# Nanobody design against a plant ribosomal protein/NADH dehydrogenase domain-containing protein

The site posed a problem of mixed chemistry. A helix presented lysine, glutamate and glutamine alongside methionine and leucine, next to a strand and loops that were also part polar, part greasy. A binder had to cover the nonpolar surface without leaving charges or hydrogen-bonding groups buried and unpaired.

The target was a ribosomal protein/NADH dehydrogenase domain-containing protein from flowering plants (Mesangiospermae), possibly a single domain of it, and the binder was a 115-residue nanobody. All structures and outcomes here were predicted by computation, and none came from an assay.

Target sequence: MFLLQLLNLLRFLYIQRPERVRVEMAWRGNLSRNLKELRVLFCQTSPASAQTREFVQKNYKDLKTLNPRFPILIRECSGVEPQLWARYDMGMEKSVYLEGLTEPQITKMLEELVKGGVAAKA

Starting nanobody: QVQLQESGGGLVQAGGSLRLSCAASGSTVSEAWMTWYRQAPGKQREWVATMDDDGNINYASSVEGRFTLSRDNAKNTVYLQMNSLKPEDTAVYYCNLLRYLEPYWGQGTQVTVSS

This is the structural model for those sequences.
């Protein structure tokens, strides 16, 4: 019986996470505001793409749910190096290579693509 | 403009050590993602190690425990300390700086590990 109370307390502590956690999640709803398209390229089997596959598995559903009309293209190609591609206004595109990055670092890179694309050529 | 200058390569016997340097100008290494790659003749470029702008470091499994990436902010330089070198580590080593989603590359430095 005390295990259920402990589990409820642990859930409560997660719900009471500080505003920093809420702010860190807010950019995920703004993909379509700043981007025209997101593409994620990776190899289905290579070890070099393993963290990128984990990133897609972990994040795609939430990103799509928060941005239902925004194109998020998942491109699995044999032998391709893992990459993020973002398309912006006026035909501008940016890409970043993801090999060697952990899933949280890939998530941080996507956040930078979403937030920082406006300043990219300044 | 951003420029990267690699140095510290050379010829070393197996089991030996080298320290590579990548000195940056025109951008700040502590605010960038700094990556080392290597490329042996006839092979694809291989990722070696990355330090992100928060200072978190990741290593390729082939070098983990033997190589150490570090940064000197006052000199605007990153270092790759390479210990217990093997002939398989023979390659041209390239430094990469990524900031504002723009990548910059050095010219590379040759590392040759003899038996």
């Amino acid at each position: 019986m005390f295990l259920l109370q402990l589990l409820n307390l642990l859930r409560f502590l997660y719900i009471q996470r500080p505003e920093r956690v809420r702010v860190e999640m807010a950019w995920r709803g703004n993909l379509s505001r700043n981007l025209k398209e997101l593409r994620v390229l990776f190899c289905q089997t290579s070890p070099a793409s393993a963290q990128t596959r984990e990133f897609v598995q972990k994040n795609y559903k939430d990103l799509k749910t928060l941005n239902p009309r925004f194109p998020i293209l998942i491109r699995e190609c044999s032998g391709v190096e893992p990459q993020l591609w973002a398309r912006y206004d006026m035909g501008m595109e940016k890409s970043v290579y993801l090999e060697g990055l952990t899933e949280p670092q890939i998530t941080k890179m996507l956040e930078e693509l979403v937030k920082g694309g406006v300043a990219a050529k300044a | 403009q951003v420029q990267l200058q690699e140095s510290g390569g050379g010829l070393v016997q197996a089991g030996g050590s080298l320290r590579l340097s990548c000195a940056a100008s025109g951008s700040t290494v502590s605010e960038a993602w700094m990556t080392w790659y290597r490329q042996a003749p006839g092979k694809q470029r291989e990722w070696v190690a990355t330090m992100d702008d928060d200072g978190n470091i990741n290593y390729a499994s082939s070098v983990e425990g033997r190589f150490t990436l570090s940064r000197d902010n006052a000199k605007n330089t990153v270092y790759l300390q390479m210990n217990s070198l093997k002939p398989e580590d023979t390659a041209v080593y390239y430094c990469n700086l990524l900031r504002y989603l723009e990548p910059y590359w050095g010219q590379g430095t040759q590392v040759t590990v003899s038996s």

Numbering runs sequentially along each chain and follows no antibody scheme. In the starting model, binder W33 in CDR1 lay against target L101, Q105, K108 and M109. In CDR2, D52 and N58 hydrogen-bonded to target Q105, while D53 and D54 formed salt bridges with target K108. In CDR3, L98 met target M109, and binder L101 met target K94, E112 and L113. In the framework, R45 paired with target E81 and W47 rested on target E99 and G100.

Every replacement was in the binder. Each step was compared with the parent, meaning the best design up to that point.

## 1. D53→Q/L101→Q

D53→Q/L101→Q came out far behind in the prediction and was dropped. The variant had no reliable binding pose. Glutamine at 53 removed a charge that sat close to target E112, but also gave up the salt bridge to target K108. At 101 it put a polar amide where leucine had touched target L113. Either change could have been responsible.

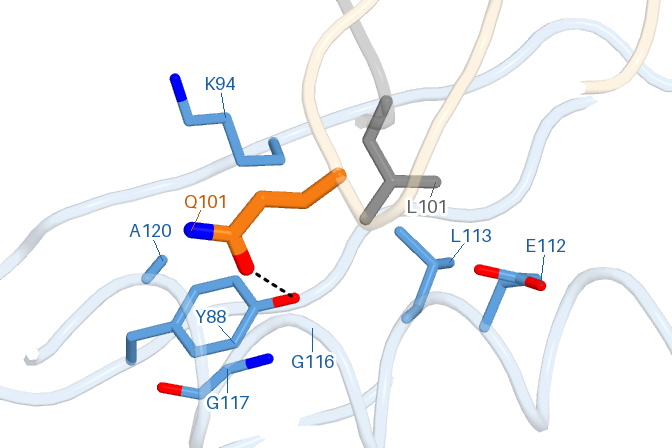
Binder L101→Q near target K94, E112 and L113, with the old side chain gray, the new one orange and target residues blue. Here and below, any dashes link polar atoms that lie close in one sampled model; the text follows the consensus of the predictions, so the two can differ.

## 2. T50→Y/D53→Y

T50→Y/D53→Y ranked much lower, and the parent stayed. T50, in CDR2, had only grazed target L101, and D53 had paired with target K108. Two large rings may have crowded the interface while removing a useful charge, but the modelled placement was too uncertain to show this.

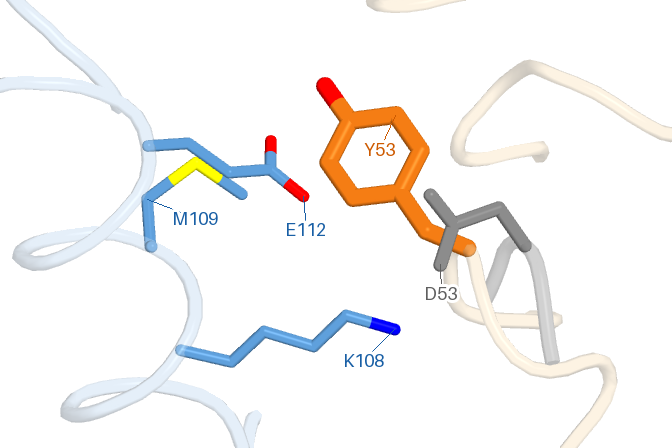
Binder D53→Y, overlaid on the parent's pose, with target K108, M109 and E112.

## 3. D53→E/N58→L

D53→E/N58→L was predicted to be strongly deleterious and was discarded, with no dependable pose. Glutamate kept the negative charge that faced target K108, though on a longer arm. Leucine could not make the hydrogen bond from N58 to target Q105, a plausible cost that could not be separated from the change at 53.

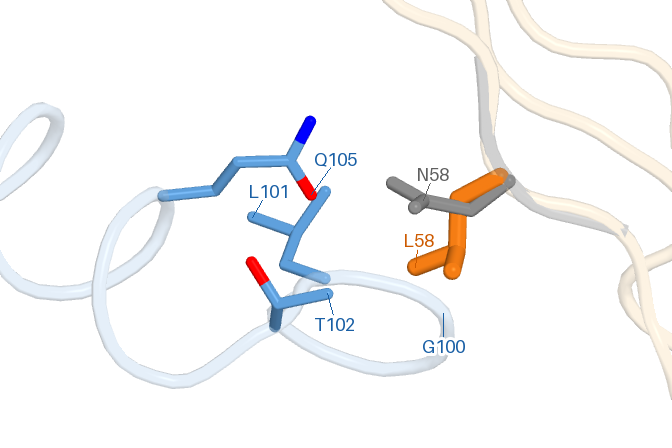
Binder N58→L, overlaid on the parent's pose, with target G100, L101, T102 and Q105.

## 4. D52→P/L101→I

D52→P/L101→I ranked far worse and was not kept. Proline removed the carboxylate at a position that had hydrogen-bonded to target Q105, and it restricted the CDR2 backbone. Isoleucine stayed nonpolar but branched closer to the backbone than the leucine that had met target L113. No convincing complex emerged to distinguish these effects.

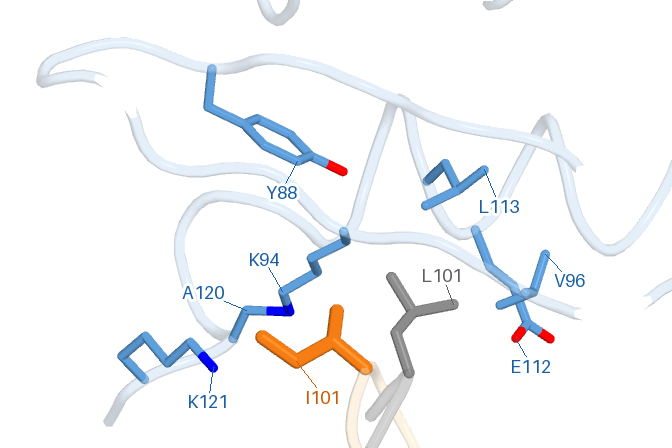
Binder L101→I, overlaid on the parent's pose, with target K94, V96, E112 and L113.

## 5. D52→P/D54→T

With D52→P/D54→T, the design fell far behind in the prediction, leaving the parent in place. The two aspartates had engaged target Q105 and K108, respectively, and without them the pose was unresolved. Proline at 52 had now appeared in two poorly ranked variants, which made it suspect, although it was never tested alone.

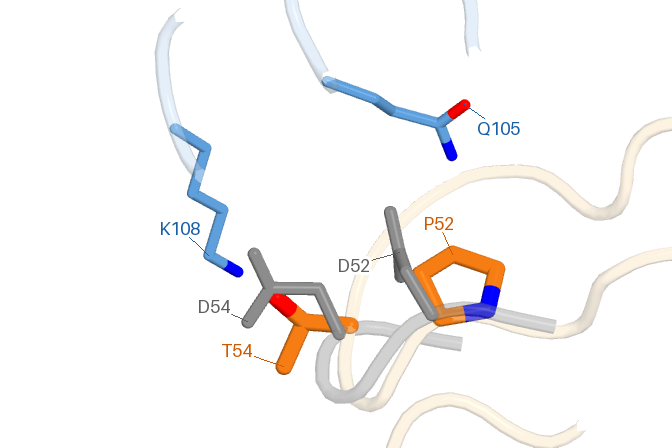
Binder D52→P/D54→T, overlaid on the parent's pose, with target Q105 and K108.

## 6. W33→Y

W33→Y ranked lower and was set aside. Tryptophan had spanned target L101, Q105, K108 and M109, whereas the tyrosine variant could not be placed with confidence. This single replacement suggested that aromatic character was not enough, and that the broad indole ring was needed to cover this stretch of helix and loop.

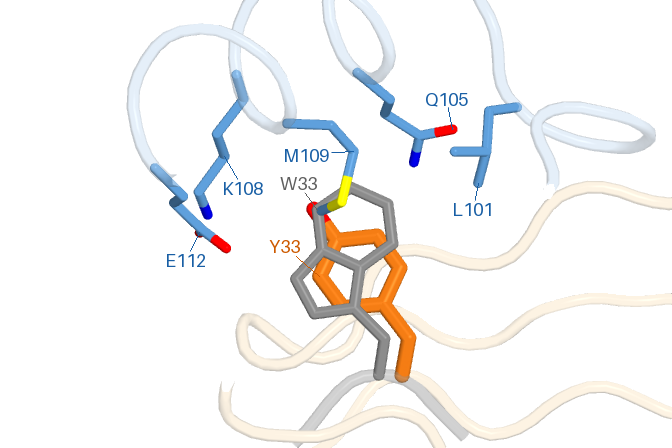
Binder W33→Y with target L101, Q105, K108, M109 and E112.

## 7. N56→Y/N58→G

N56→Y/N58→G was predicted to be severely damaging and went no further. N56, in CDR2, had only brushed target Q105, while N58 had hydrogen-bonded to it. Glycine removed that side chain and probably loosened the backbone. With no trustworthy pose, the tyrosine's share of the outcome remained unknown.

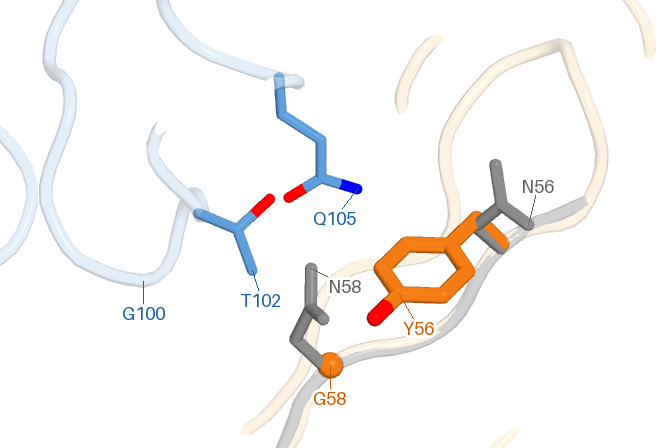
Binder N56→Y/N58→G, overlaid on the parent's pose, with target G100, T102 and Q105.

## 8. Y100→F

Y100→F was predicted to be neutral, so the parent was retained. This CDR3 tyrosine had made only marginal contact with target K94, and phenylalanine made no consistent contact at all. The hydroxyl apparently contributed little.

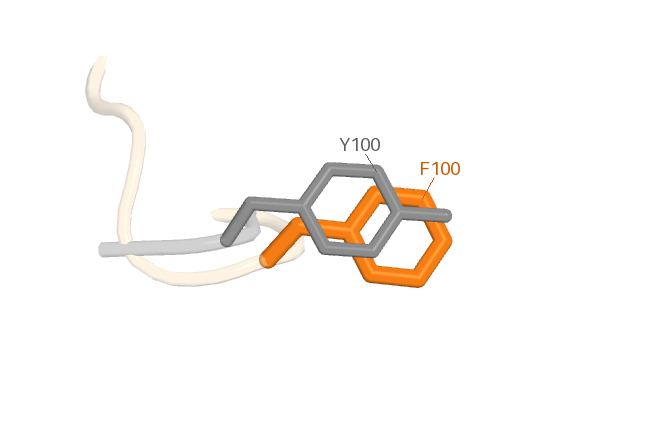
Binder Y100→F, with no target residue near enough to be drawn.

## 9. L101→F

L101→F came out ahead in the prediction and became the parent. Leucine had touched target K94, E112 and L113. Phenylalanine kept K94 and L113 and also reached target L84, A86, S95, V96 and M109. The larger ring probably filled the largely nonpolar space between strand and helix more completely.

Elsewhere, binder W33 gained a hydrogen bond to target E112, and binder R45 both packed against and hydrogen-bonded to target Y97.

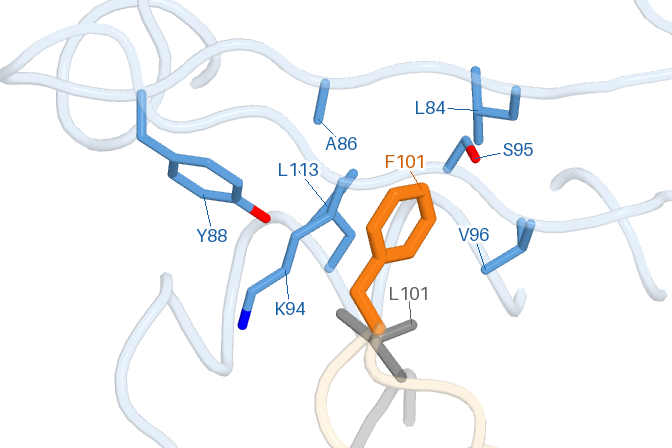
Binder L101→F with target L84, A86, K94, S95, V96 and L113.

## 10. W33→F/F101→L

W33→F/F101→L ranked far below the new parent and was dropped, with no credible pose. Leucine undid the preceding gain, while phenylalanine at 33 offered less surface and lacked the indole NH that could bond to target E112. The result agreed with step 6, but the reversal at 101 prevented a clean reading.

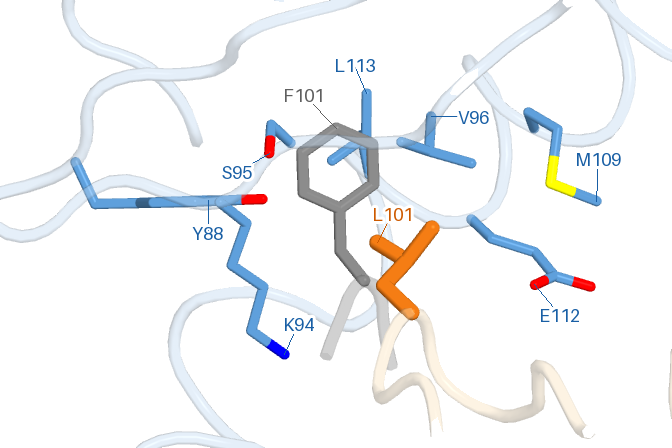
Binder F101→L with target K94, V96, M109, E112 and L113.

## 11. F101→L/P103→D

F101→L/P103→D was predicted to be highly deleterious and was not carried forward. Besides losing the ring at 101, it placed a charge in CDR3 where proline had lightly touched target S95. An aspartate there may have lacked a partner, though the pose was too doubtful to tell.

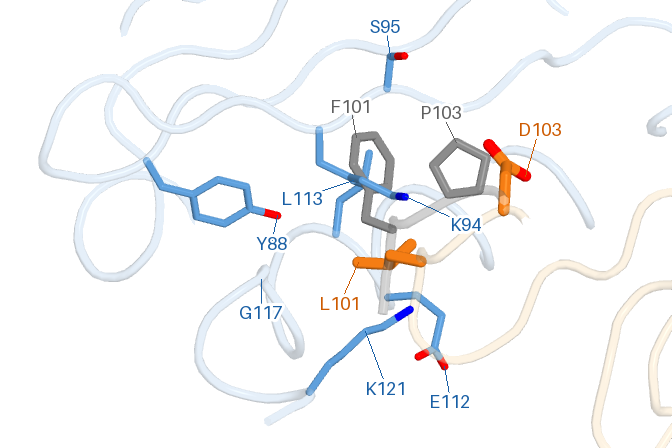
Binder F101→L/P103→D with target K94, S95, E112 and L113.

## 12. N56→E/P103→Y

N56→E/P103→Y ranked higher, and both replacements passed into the parent. Glutamate at 56 only skimmed target Q105, as asparagine had. Y103 went from proline's slight contact with target S95 to lying against target V96 and Y97, with a hydrogen bond to the Y97 backbone. That made tyrosine the likelier source of the gain, although the pair was not split.

Binder F101 also picked up contact with target E112. The bond from W33 to target E112 and the contacts of R45 with target Y97 disappeared, so they were evidently dispensable.

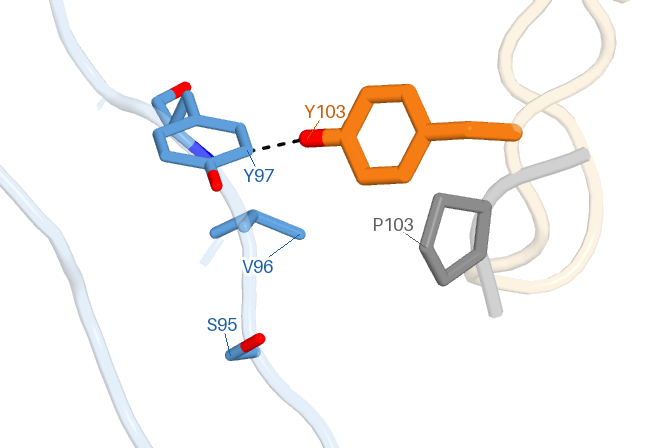
Binder P103→Y with target S95, V96 and Y97.

## 13. Y103→F

Y103→F came out far behind in the prediction, and tyrosine stayed. Only a hydroxyl was removed, yet the complex was no longer modelled with confidence. The simplest inference was that this group supplied the bond to the backbone of target Y97, and that a ring here depended on that anchor.

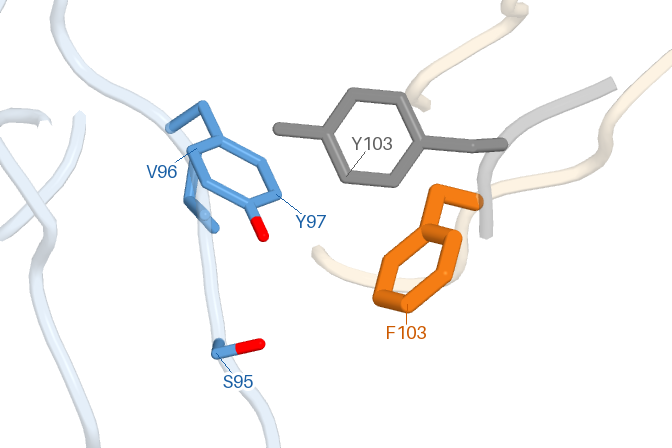
Binder Y103→F with target S95, V96 and Y97.

## 14. N58→S

N58→S ranked much worse and was discarded. In the parent, N58 hydrogen-bonded to both target Q105 and the backbone of target G100. Serine kept the backbone bond but lost Q105, probably because it was too short to bridge them. The leucine and glycine of steps 3 and 7 could not have made that bridge either.

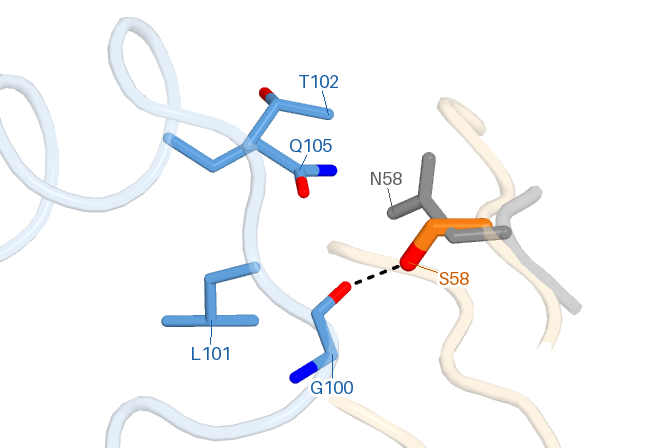
Binder N58→S with target G100, L101, T102 and Q105.

## 15. Y103→W

Y103→W was predicted to be very damaging, so the parent stood. The variant had no well-defined pose. Tryptophan could donate a hydrogen bond, but from a different position on a bulkier ring. It probably could not reproduce tyrosine's fit against target V96 and the backbone of Y97.

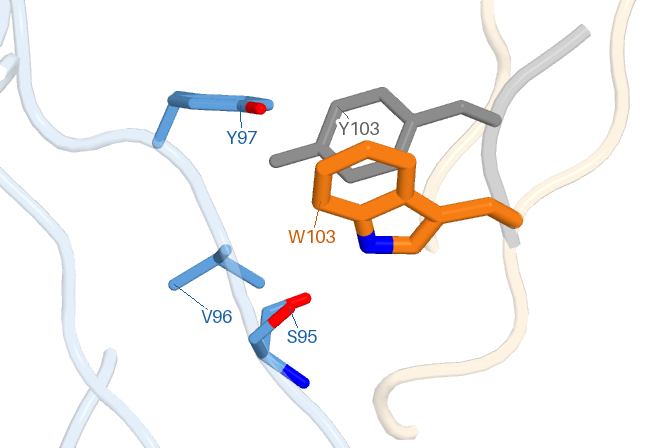
Binder Y103→W with target S95, V96 and Y97.

## 16. F101→L/Y103→E

F101→L/Y103→E ranked far lower and was abandoned, with its placement uncertain. In the parent, F101 lay against target K94, V96, E112, L113 and G117, and Y103 lay along the strand. Removing both rings probably stripped away much of the CDR3 packing, and glutamate could not donate a hydrogen bond as tyrosine could.

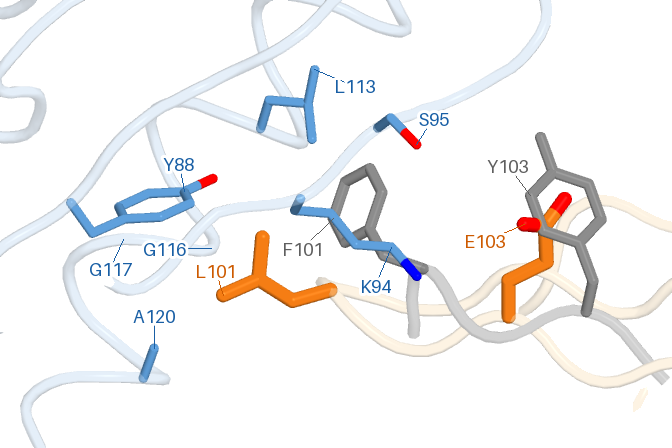
Binder F101→L/Y103→E with target K94, S95, L113 and G117.

## 17. T50→V

T50→V was predicted to be beneficial and became the parent. Threonine had by now no consistent contact with the target, whereas valine packed against target L101. Exchanging a hydroxyl for a methyl kept nearly the same shape and presumably suited the neighbouring leucine. The tyrosine tried here in step 2 had been far bulkier, though it came with another replacement.

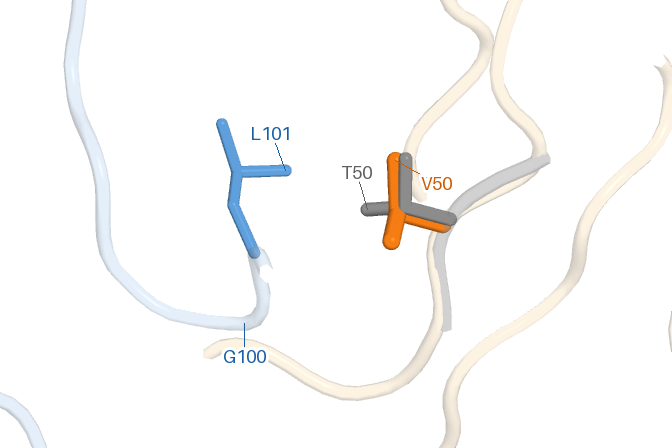
Binder T50→V with target G100 and L101.

## 18. D54→W/F101→E

D54→W/F101→E came out far behind in the prediction and was dropped. Tryptophan removed a salt bridge to target K108. Glutamate put a charge where phenylalanine had met target V96 and L113, and near the like-charged target E112. Both were plausible costs, and no reliable pose was available to separate them.

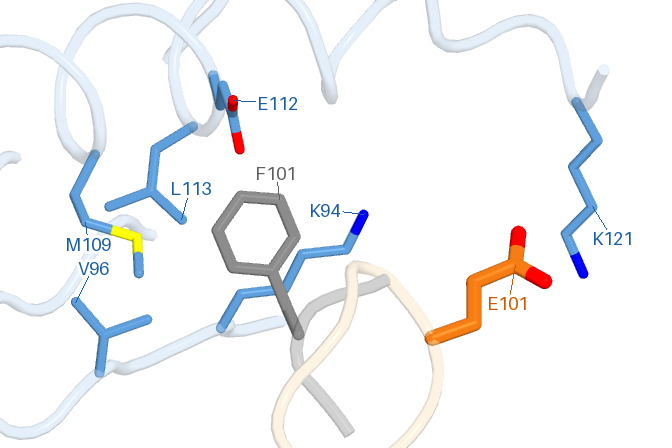
Binder D54→W/F101→E, overlaid on the parent's pose, with target K94, V96, E112 and L113.

## Final design

The best design was the one from step 17, carrying T50→V/N56→E/L101→F/P103→Y. It ranked far better than the starting nanobody, and its interface was predicted with confidence.

Final sequence: QVQLQESGGGLVQAGGSLRLSCAASGSTVSEAWMTWYRQAPGKQREWVAVMDDDGEINYASSVEGRFTLSRDNAKNTVYLQMNSLKPEDTAVYYCNLLRYFEYYWGQGTQVTVSS

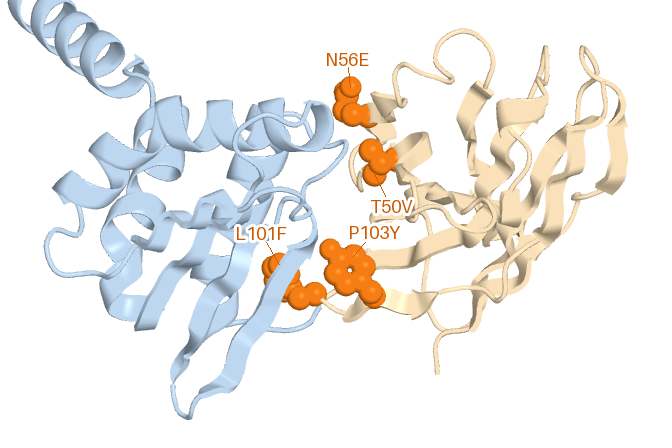
The final complex, with the target pale blue, the binder pale orange and side chains that differ from the start shown as orange spheres.

## What this target wants from a binder

The predictions favored well-fitted rings at three binder positions. Tryptophan at 33 covered target L101, Q105, K108 and M109. Phenylalanine at 101 sat between strand and helix, against target V96 and L113. Tyrosine at 103 combined packing with a hydrogen bond to the backbone of target Y97. A small nonpolar valine at 50 added contact with target L101.

Around this packing, the predictions favored asparagine at 58, bridging target G100 and Q105. Binder D52 stayed bonded to target Q105, and D53 and D54 to target K108, even with D53 near target E112. Every variant that altered these aspartates ranked far worse, but each carried two replacements, so their individual importance remained uncertain. Framework R45 and W47 contacted the target's loops and were never varied, while positions 56 and 100 made little contact.

The clearest changes to avoid were tyrosine at 33, serine at 58, and phenylalanine or tryptophan at 103, each of which ranked lower on its own. Paired replacements also argued, less firmly, against proline at 52, polar side chains at 101 and acidic ones at 103.